Mutating a nanobody against a MerR family transcriptional regulator

The target, a MerR family regulator from the Terrabacteria group (possibly just one domain): MKTVNEVSKIAGISIRTLQYYDKIGLLKPSAYSESGYRLYGDEDLKVLQSILLFKALEFPLKEIKEIITSKHYSRNLKLKDKV

The starting nanobody, numbered sequentially along the chain: QVQLVESGGGSVQAGGSLRLSCAASGVLSRFDEIGWFRQAPGKQREFVAAISNAFDSEYYADSVKGRFTITRDNAKNTMYLQMDSLKPEDTAVYYCNALRVLLNGGSYDYWGQGTQVTVSS

Computed backbone of the complex, before any changes:
Amino acid sequence: MKTVNEVSKIAGISIRTLQYYDKIGLLKPSAYSESGYRLYGDEDLKVLQSILLFKALEFPLKEIKEIITSKHYSRNLKLKDKV
Amino acid sequence: QVQLVESGGGSVQAGGSLRLSCAASGVLSRFDEIGWFRQAPGKQREFVAAISNAFDSEYYADSVKGRFTITRDNAKNTMYLQMDSLKPEDTAVYYCNALRVLLNGGSYDYWGQGTQVTVSS
């Protein structure tokens, strides 16, 4: 599990962007620490990579959310591992 | 450069109402999120309310739900916070905020100077 600061460094995105994604339900953390810090797992990081890819292709956030939410916990993450 | 200027702060008795305004020099609809934060003496700045432009939806902190209403007027390039049923714990400096998220996932926050709200019991 990774904190928001660790994810920010790994993915090269701002902490503020991750907090925004949580608020709008685009990417929610899988757990919280005892102190209340957001914690992200490996599946969350794969979802984040998909979000960033769709953003780079200029998909509107509303469409990205529909795609990610319908497939967030499905086989889509496992299929992306074979690229 | 974006400048945000708050107004409408002041002192009221508990149960009263205030309306805060935030005038922007930049186009509010181009930000990913616009909203309000507050900071009471000796405490950390906390979220109050926001509008997400991507979803055209409002978000509120639990402590203010049902009492505060955030709105925006794109023609006047102004955001408002209607604060009803005010309580002494709402006493704080209120800051308006605008968030821009870049394509690469970076972000910029713009902040106003703050306006004082004081609620006496």

All structures and effects on binding here were computed, not measured.

The first mutant was Gly106→Leu in the binder's CDR3, where glycine had only grazed the target's Ser14 and Thr17. Predicted binding went up sharply. Leucine packed against the target's Ile13, and binder Ser107 gained a backbone hydrogen bond to Ser14, so a hydrophobic anchor probably steadied the loop. This mutant became the reference.

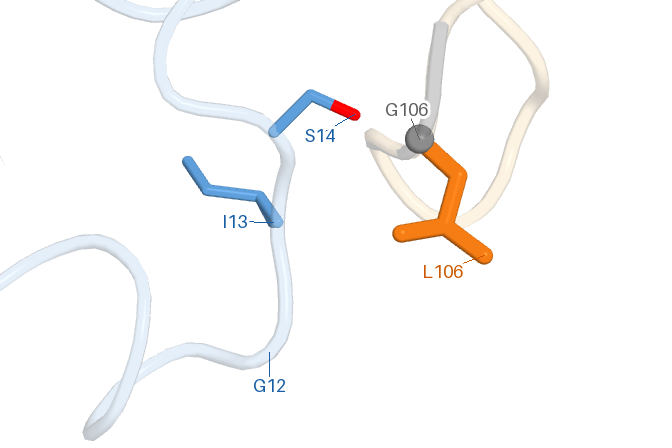
Gly106→Leu beside target Gly12, Ile13 and Ser14, with the old residue gray, the new one orange and the target blue. Dashes in these pictures mark polar contacts in a single prediction; only those that persist from model to model count as bonds in the text.

Ala54→Val + Leu106→Gly changed a CDR2 alanine resting on target Leu61 and the leucine on Ile13. The pair greatly reduced predicted binding relative to the reference. No reliable pose emerged. Giving up the Ile13 contact likely hurt, and valine's share is unclear.

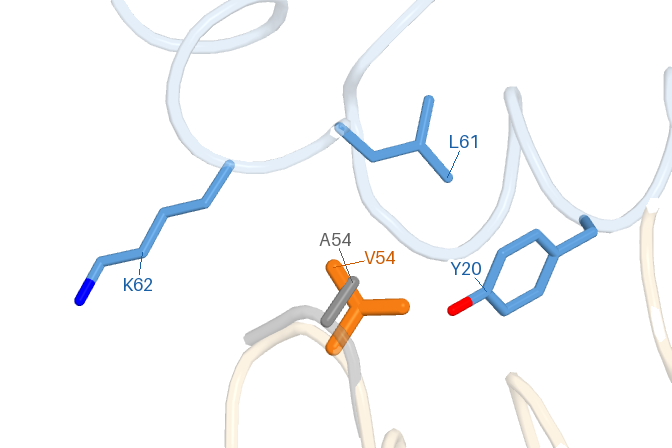
Ala54→Val near target Tyr20, Leu61 and Lys62.

Asn104→Tyr + Leu106→Asp replaced a CDR3 asparagine that brushed target Gly12 and Ile13, along with the same leucine. With both in place, predicted binding fell steeply, and the model could not place the binder with confidence. Aspartate is a poor partner for isoleucine, though tyrosine may have contributed.

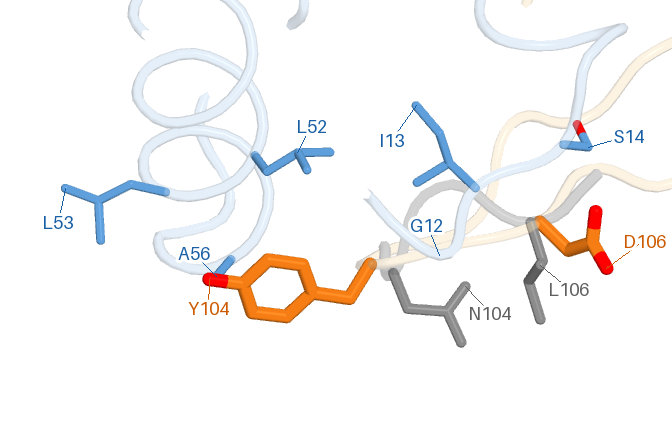
Asn104→Tyr + Leu106→Asp near target Gly12, Ile13, Ser14, Leu52, Leu53 and Ala56.

Tyr59→Met altered a CDR2 ring lying against target Lys23 and Ile24. The predicted direction for binding was downward. Methionine reached the same residues, but binder Ser52 lost its hydrogen bond to target Tyr20. Perhaps the rigid ring had helped position CDR2.

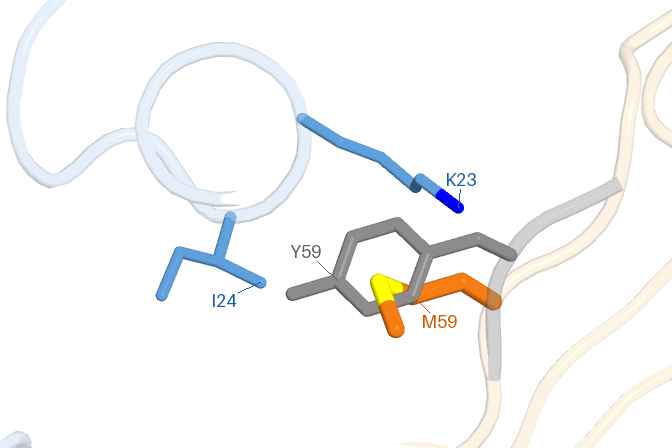
Tyr59→Met beside target Lys23 and Ile24.

Asp32→Ile + Ser52→Gly involved two partners of target Tyr20: Asp32 in CDR1 packed on it and hydrogen-bonded through its backbone, while Ser52 in CDR2 also hydrogen-bonded to it. Computed binding was far down on the reference, with no trustworthy pose. Glycine cannot replace serine's hydroxyl, but either mutation could have been responsible.

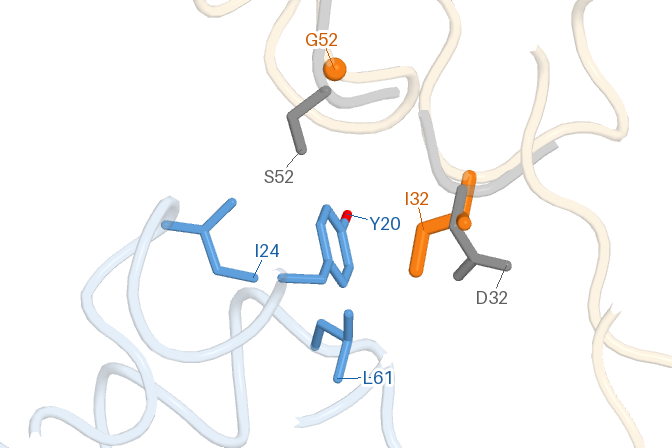
Asp32→Ile + Ser52→Gly laid onto the earlier pose, with target Tyr20, Ile24 and Leu61.

Leu99→Ile changed a CDR3 residue nestled against target Arg16 and Tyr20. It cut predicted binding severely and left no dependable pose. Isoleucine is similarly hydrophobic but branches closer to the backbone, which suggests that shape mattered here.

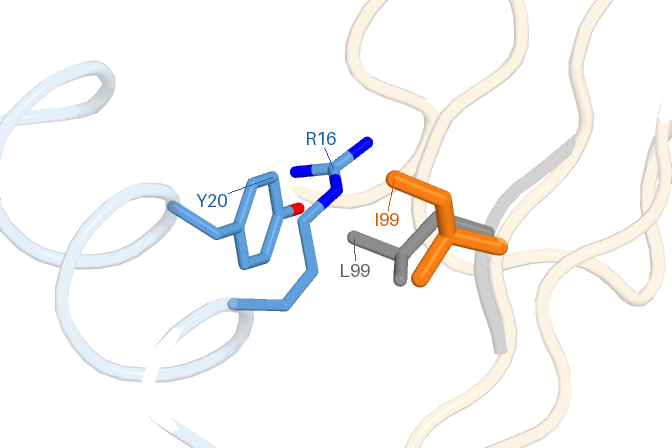
Leu99→Ile laid onto the earlier pose, with target Arg16 and Tyr20.

Ala54→Asn replaced the alanine on target Leu61. With asparagine there, predicted binding rose. It kept the Leu61 contact and added a hydrogen bond to target Tyr20, the likely source of the gain. The reference now carried Asn54 and Leu106.

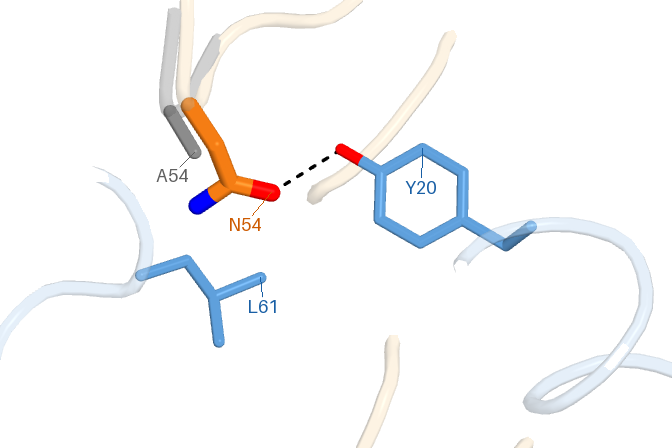
Ala54→Asn beside target Tyr20 and Leu61.

Leu99→Asn returned to the leucine against target Arg16 and Tyr20. Computed binding headed steeply downward, and no convincing pose was found. A small polar amide presumably could not replace leucine's packing on the tyrosine ring and the arginine's carbon chain.

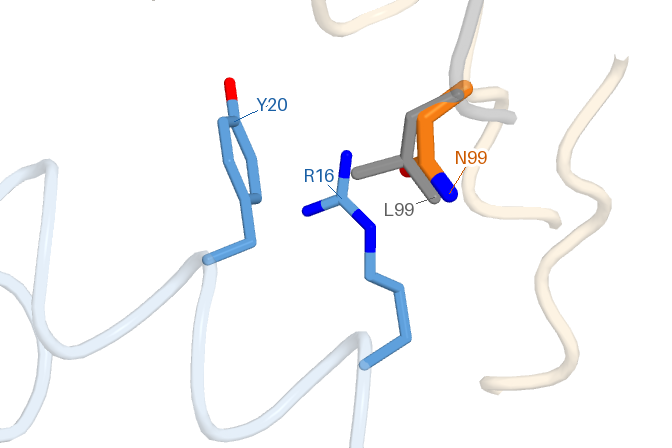
Leu99→Asn laid onto the earlier pose, with target Arg16 and Tyr20.

Leu99→Phe put a ring at that same Arg16 and Tyr20 contact. Predicted binding was well below the reference. Phenylalanine touched both residues, and binder Val101 gained packing on Tyr20. However, the binder lost Tyr59's packing on Ile24, Asp109's packing on Arg16 and Ser107's backbone bond to Ser14. In these surroundings, the ring apparently disturbed other contacts.

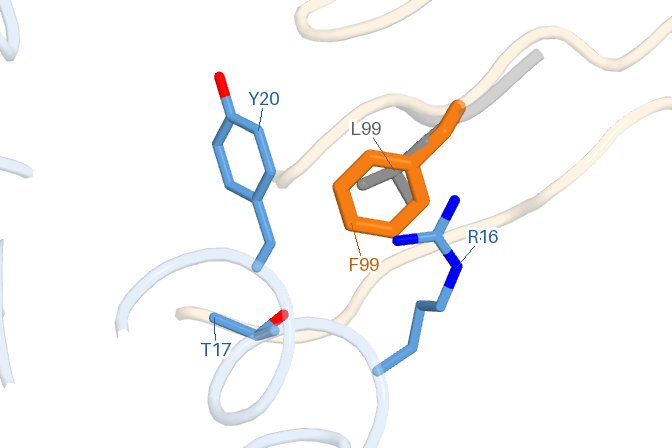
Leu99→Phe beside target Arg16, Thr17 and Tyr20.

Ser52→Thr + Gly105→Lys changed the serine bonded to target Tyr20 and a CDR3 glycine whose backbone hydrogen-bonded to Thr17 and to the backbone of Ser14. The pair drastically reduced predicted binding, leaving the pose uncertain. Lysine may not have fitted where the backbones met, but threonine's effect could not be separated out.

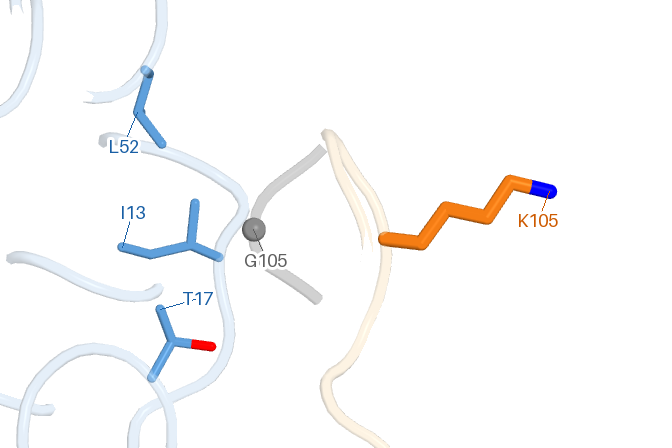
Gly105→Lys laid onto the earlier pose, with target Ile13, Thr17 and Leu52.

Ser52→Asp + Leu99→Phe changed the serine bonded to target Tyr20 and the leucine against Arg16 and Tyr20. With these in place, predicted binding rose. Asp52 both hydrogen-bonded to and packed on Tyr20, Phe99 kept leucine's partners, and binder Ser107 gained a hydrogen bond to Thr17. The binder gave up Asp32's backbone bond to Tyr20, Glu33's packing on it and Phe55's contact with Leu61.

Since Phe99 alone had done badly on the same reference, Asp52 made the difference, perhaps by settling Tyr20 in a way that suited the new ring. Asp52 was not tested alone. Both mutations joined the reference.

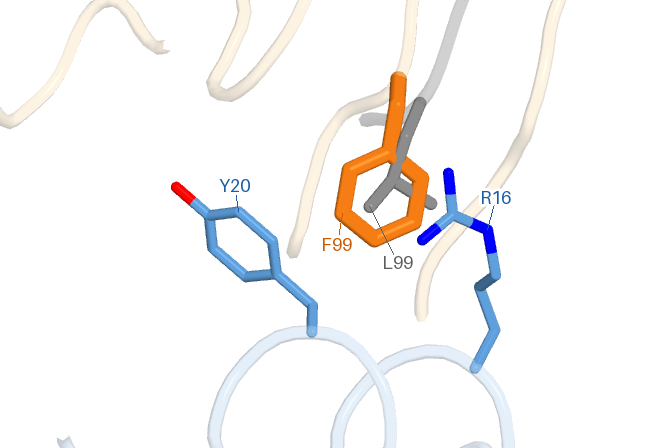
Leu99→Phe, from the Ser52→Asp + Leu99→Phe mutant, with target Arg16 and Tyr20.

Phe99→His swapped the ring packed on target Arg16 and Tyr20. The predicted trend in binding was strongly downward. Histidine kept only Arg16, and binder Leu103 lost its packing on target Lys55, although the Asp32, Glu33 and Phe55 contacts returned. The smaller, more polar ring seemed unable to engage Tyr20.

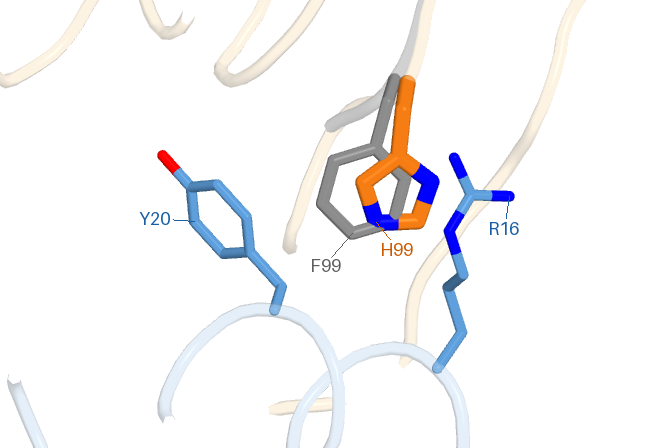
Phe99→His beside target Arg16 and Tyr20.

Gly105→Asp added a side chain to the glycine bonded to target Ser14 and Thr17. Modelled binding was down by a wide margin. Aspartate touched Gly12 instead, and the binder lost Leu106's packing on Ile13, Leu103's on Glu58 and Ser107's backbone bond to Ser14. Gains elsewhere, including a bond from binder Asn97 to Arg16, did not compensate. The side chain probably pushed the loop out of place.

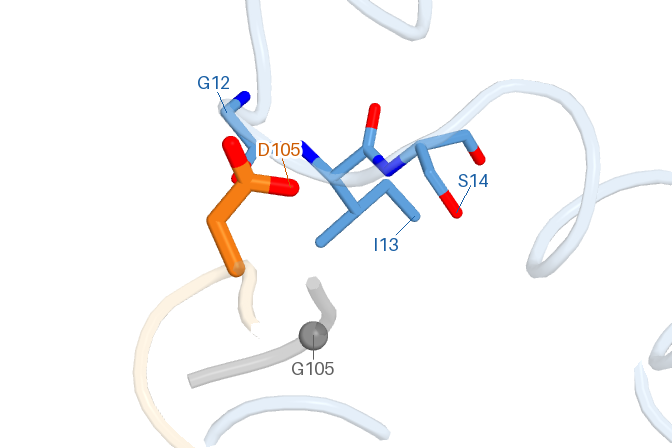
Gly105→Asp beside target Gly12, Ile13 and Ser14.

Phe99→Tyr added a hydroxyl to the ring against target Arg16 and Tyr20. It reduced predicted binding substantially. Tyrosine kept both contacts and hydrogen-bonded to Arg16's backbone, but binder Ser107 traded its Thr17 bond and its backbone bond to Ser14 for a side-chain bond to Ser14. Accommodating the hydroxyl may have shifted CDR3, costing more than the new bond supplied.

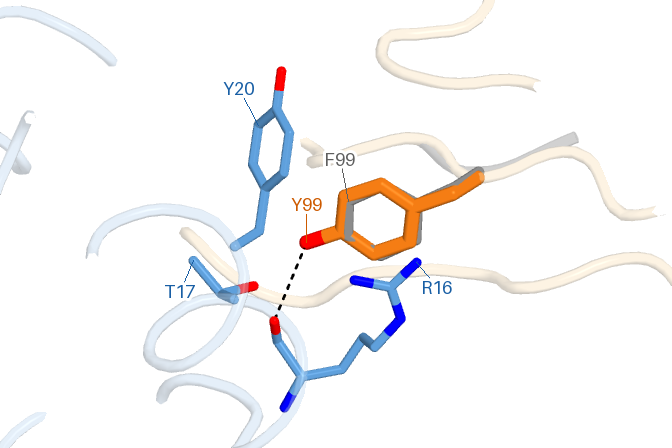
Phe99→Tyr beside target Arg16, Thr17 and Tyr20.

Phe55→Asp replaced a CDR2 ring lying across target Ile24, Lys62 and Lys65. With aspartate there, predicted binding fell a long way. It made no lasting contact despite the nearby lysines, and binder Ser107's bonds rearranged as before. This patch seemed to favor a broad nonpolar surface over a short opposite charge.

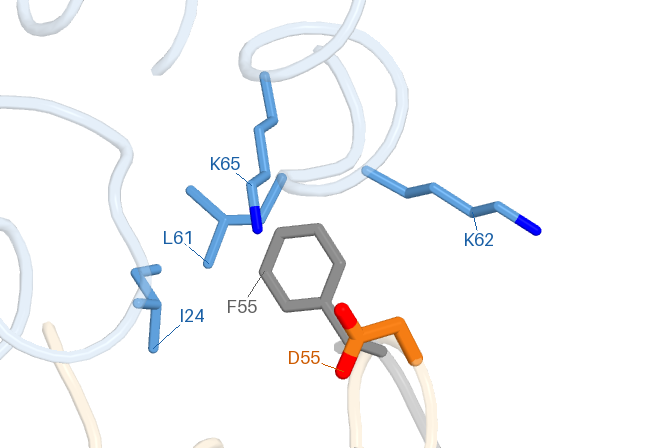
Phe55→Asp near target Ile24, Leu61, Lys62 and Lys65.

Leu102→Phe + Gly105→Ala changed a CDR3 leucine that skimmed target Lys55 and the glycine bonded to Ser14 and Thr17. Computed binding moved sharply downward. Phe102 found no steady partner, Ala105 merely brushed Gly12, and the glycine's bonds vanished, as did binder Ser107's backbone bond to Ser14. Even a methyl may have been too much at 105, though Phe102 could share the blame.

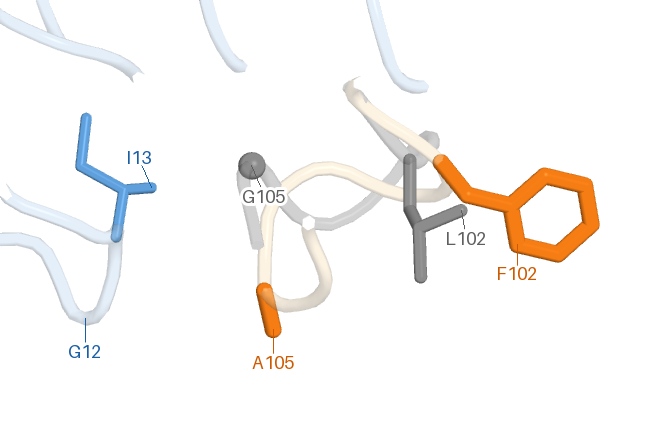
Leu102→Phe + Gly105→Ala near target Gly12 and Ile13.

Glu33→Leu replaced the CDR1 glutamate that formed salt bridges with target Arg16 and Lys23. Predicted binding was far below the reference, with no credible pose. Leucine cannot pair with those positive charges, which likely explains the loss.

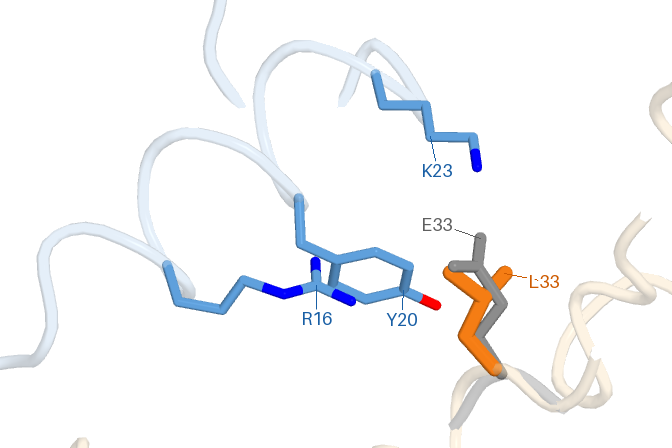
Glu33→Leu laid onto the earlier pose, with target Arg16, Tyr20 and Lys23.

The best design carried Ser52→Asp + Ala54→Asn + Leu99→Phe + Gly106→Leu. It had a confidently modelled interface and was predicted to bind far better than the start.

Its sequence: QVQLVESGGGSVQAGGSLRLSCAASGVLSRFDEIGWFRQAPGKQREFVAAIDNNFDSEYYADSVKGRFTITRDNAKNTMYLQMDSLKPEDTAVYYCNAFRVLLNGLSYDYWGQGTQVTVSS

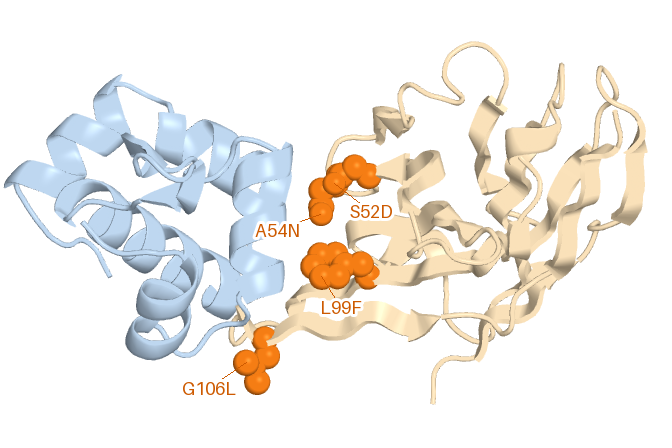
The final complex, with the target pale blue, the binder pale orange and side chains that differ from the start as orange spheres.

The predictions favor a binder that surrounds the target's Tyr20, with hydrogen bonds from Asp52 and Asn54 and packing from Asp32, Phe99 and Val101. Binder position 99 needs a nonpolar side chain of suitable shape: leucine with Ser52, or phenylalanine with Asp52. The target's Arg16 and Lys23 call for acidic partners, chiefly Glu33, with Asp109 also pairing with Arg16. Aromatic rings suit binder positions 55 and 59, against the target's Ile24, Lys23, Lys62 and Lys65.

Along the target's Ile13, Ser14 and Thr17, the models favor glycine at binder position 105 for close backbone bonding, leucine at 106 for packing and serine at 107 for hydrogen bonds. They argue against a side chain at 105, isoleucine or polar groups at 99, aspartate at 55, and giving up the charge at 33 or the hydrophobic contact at 106.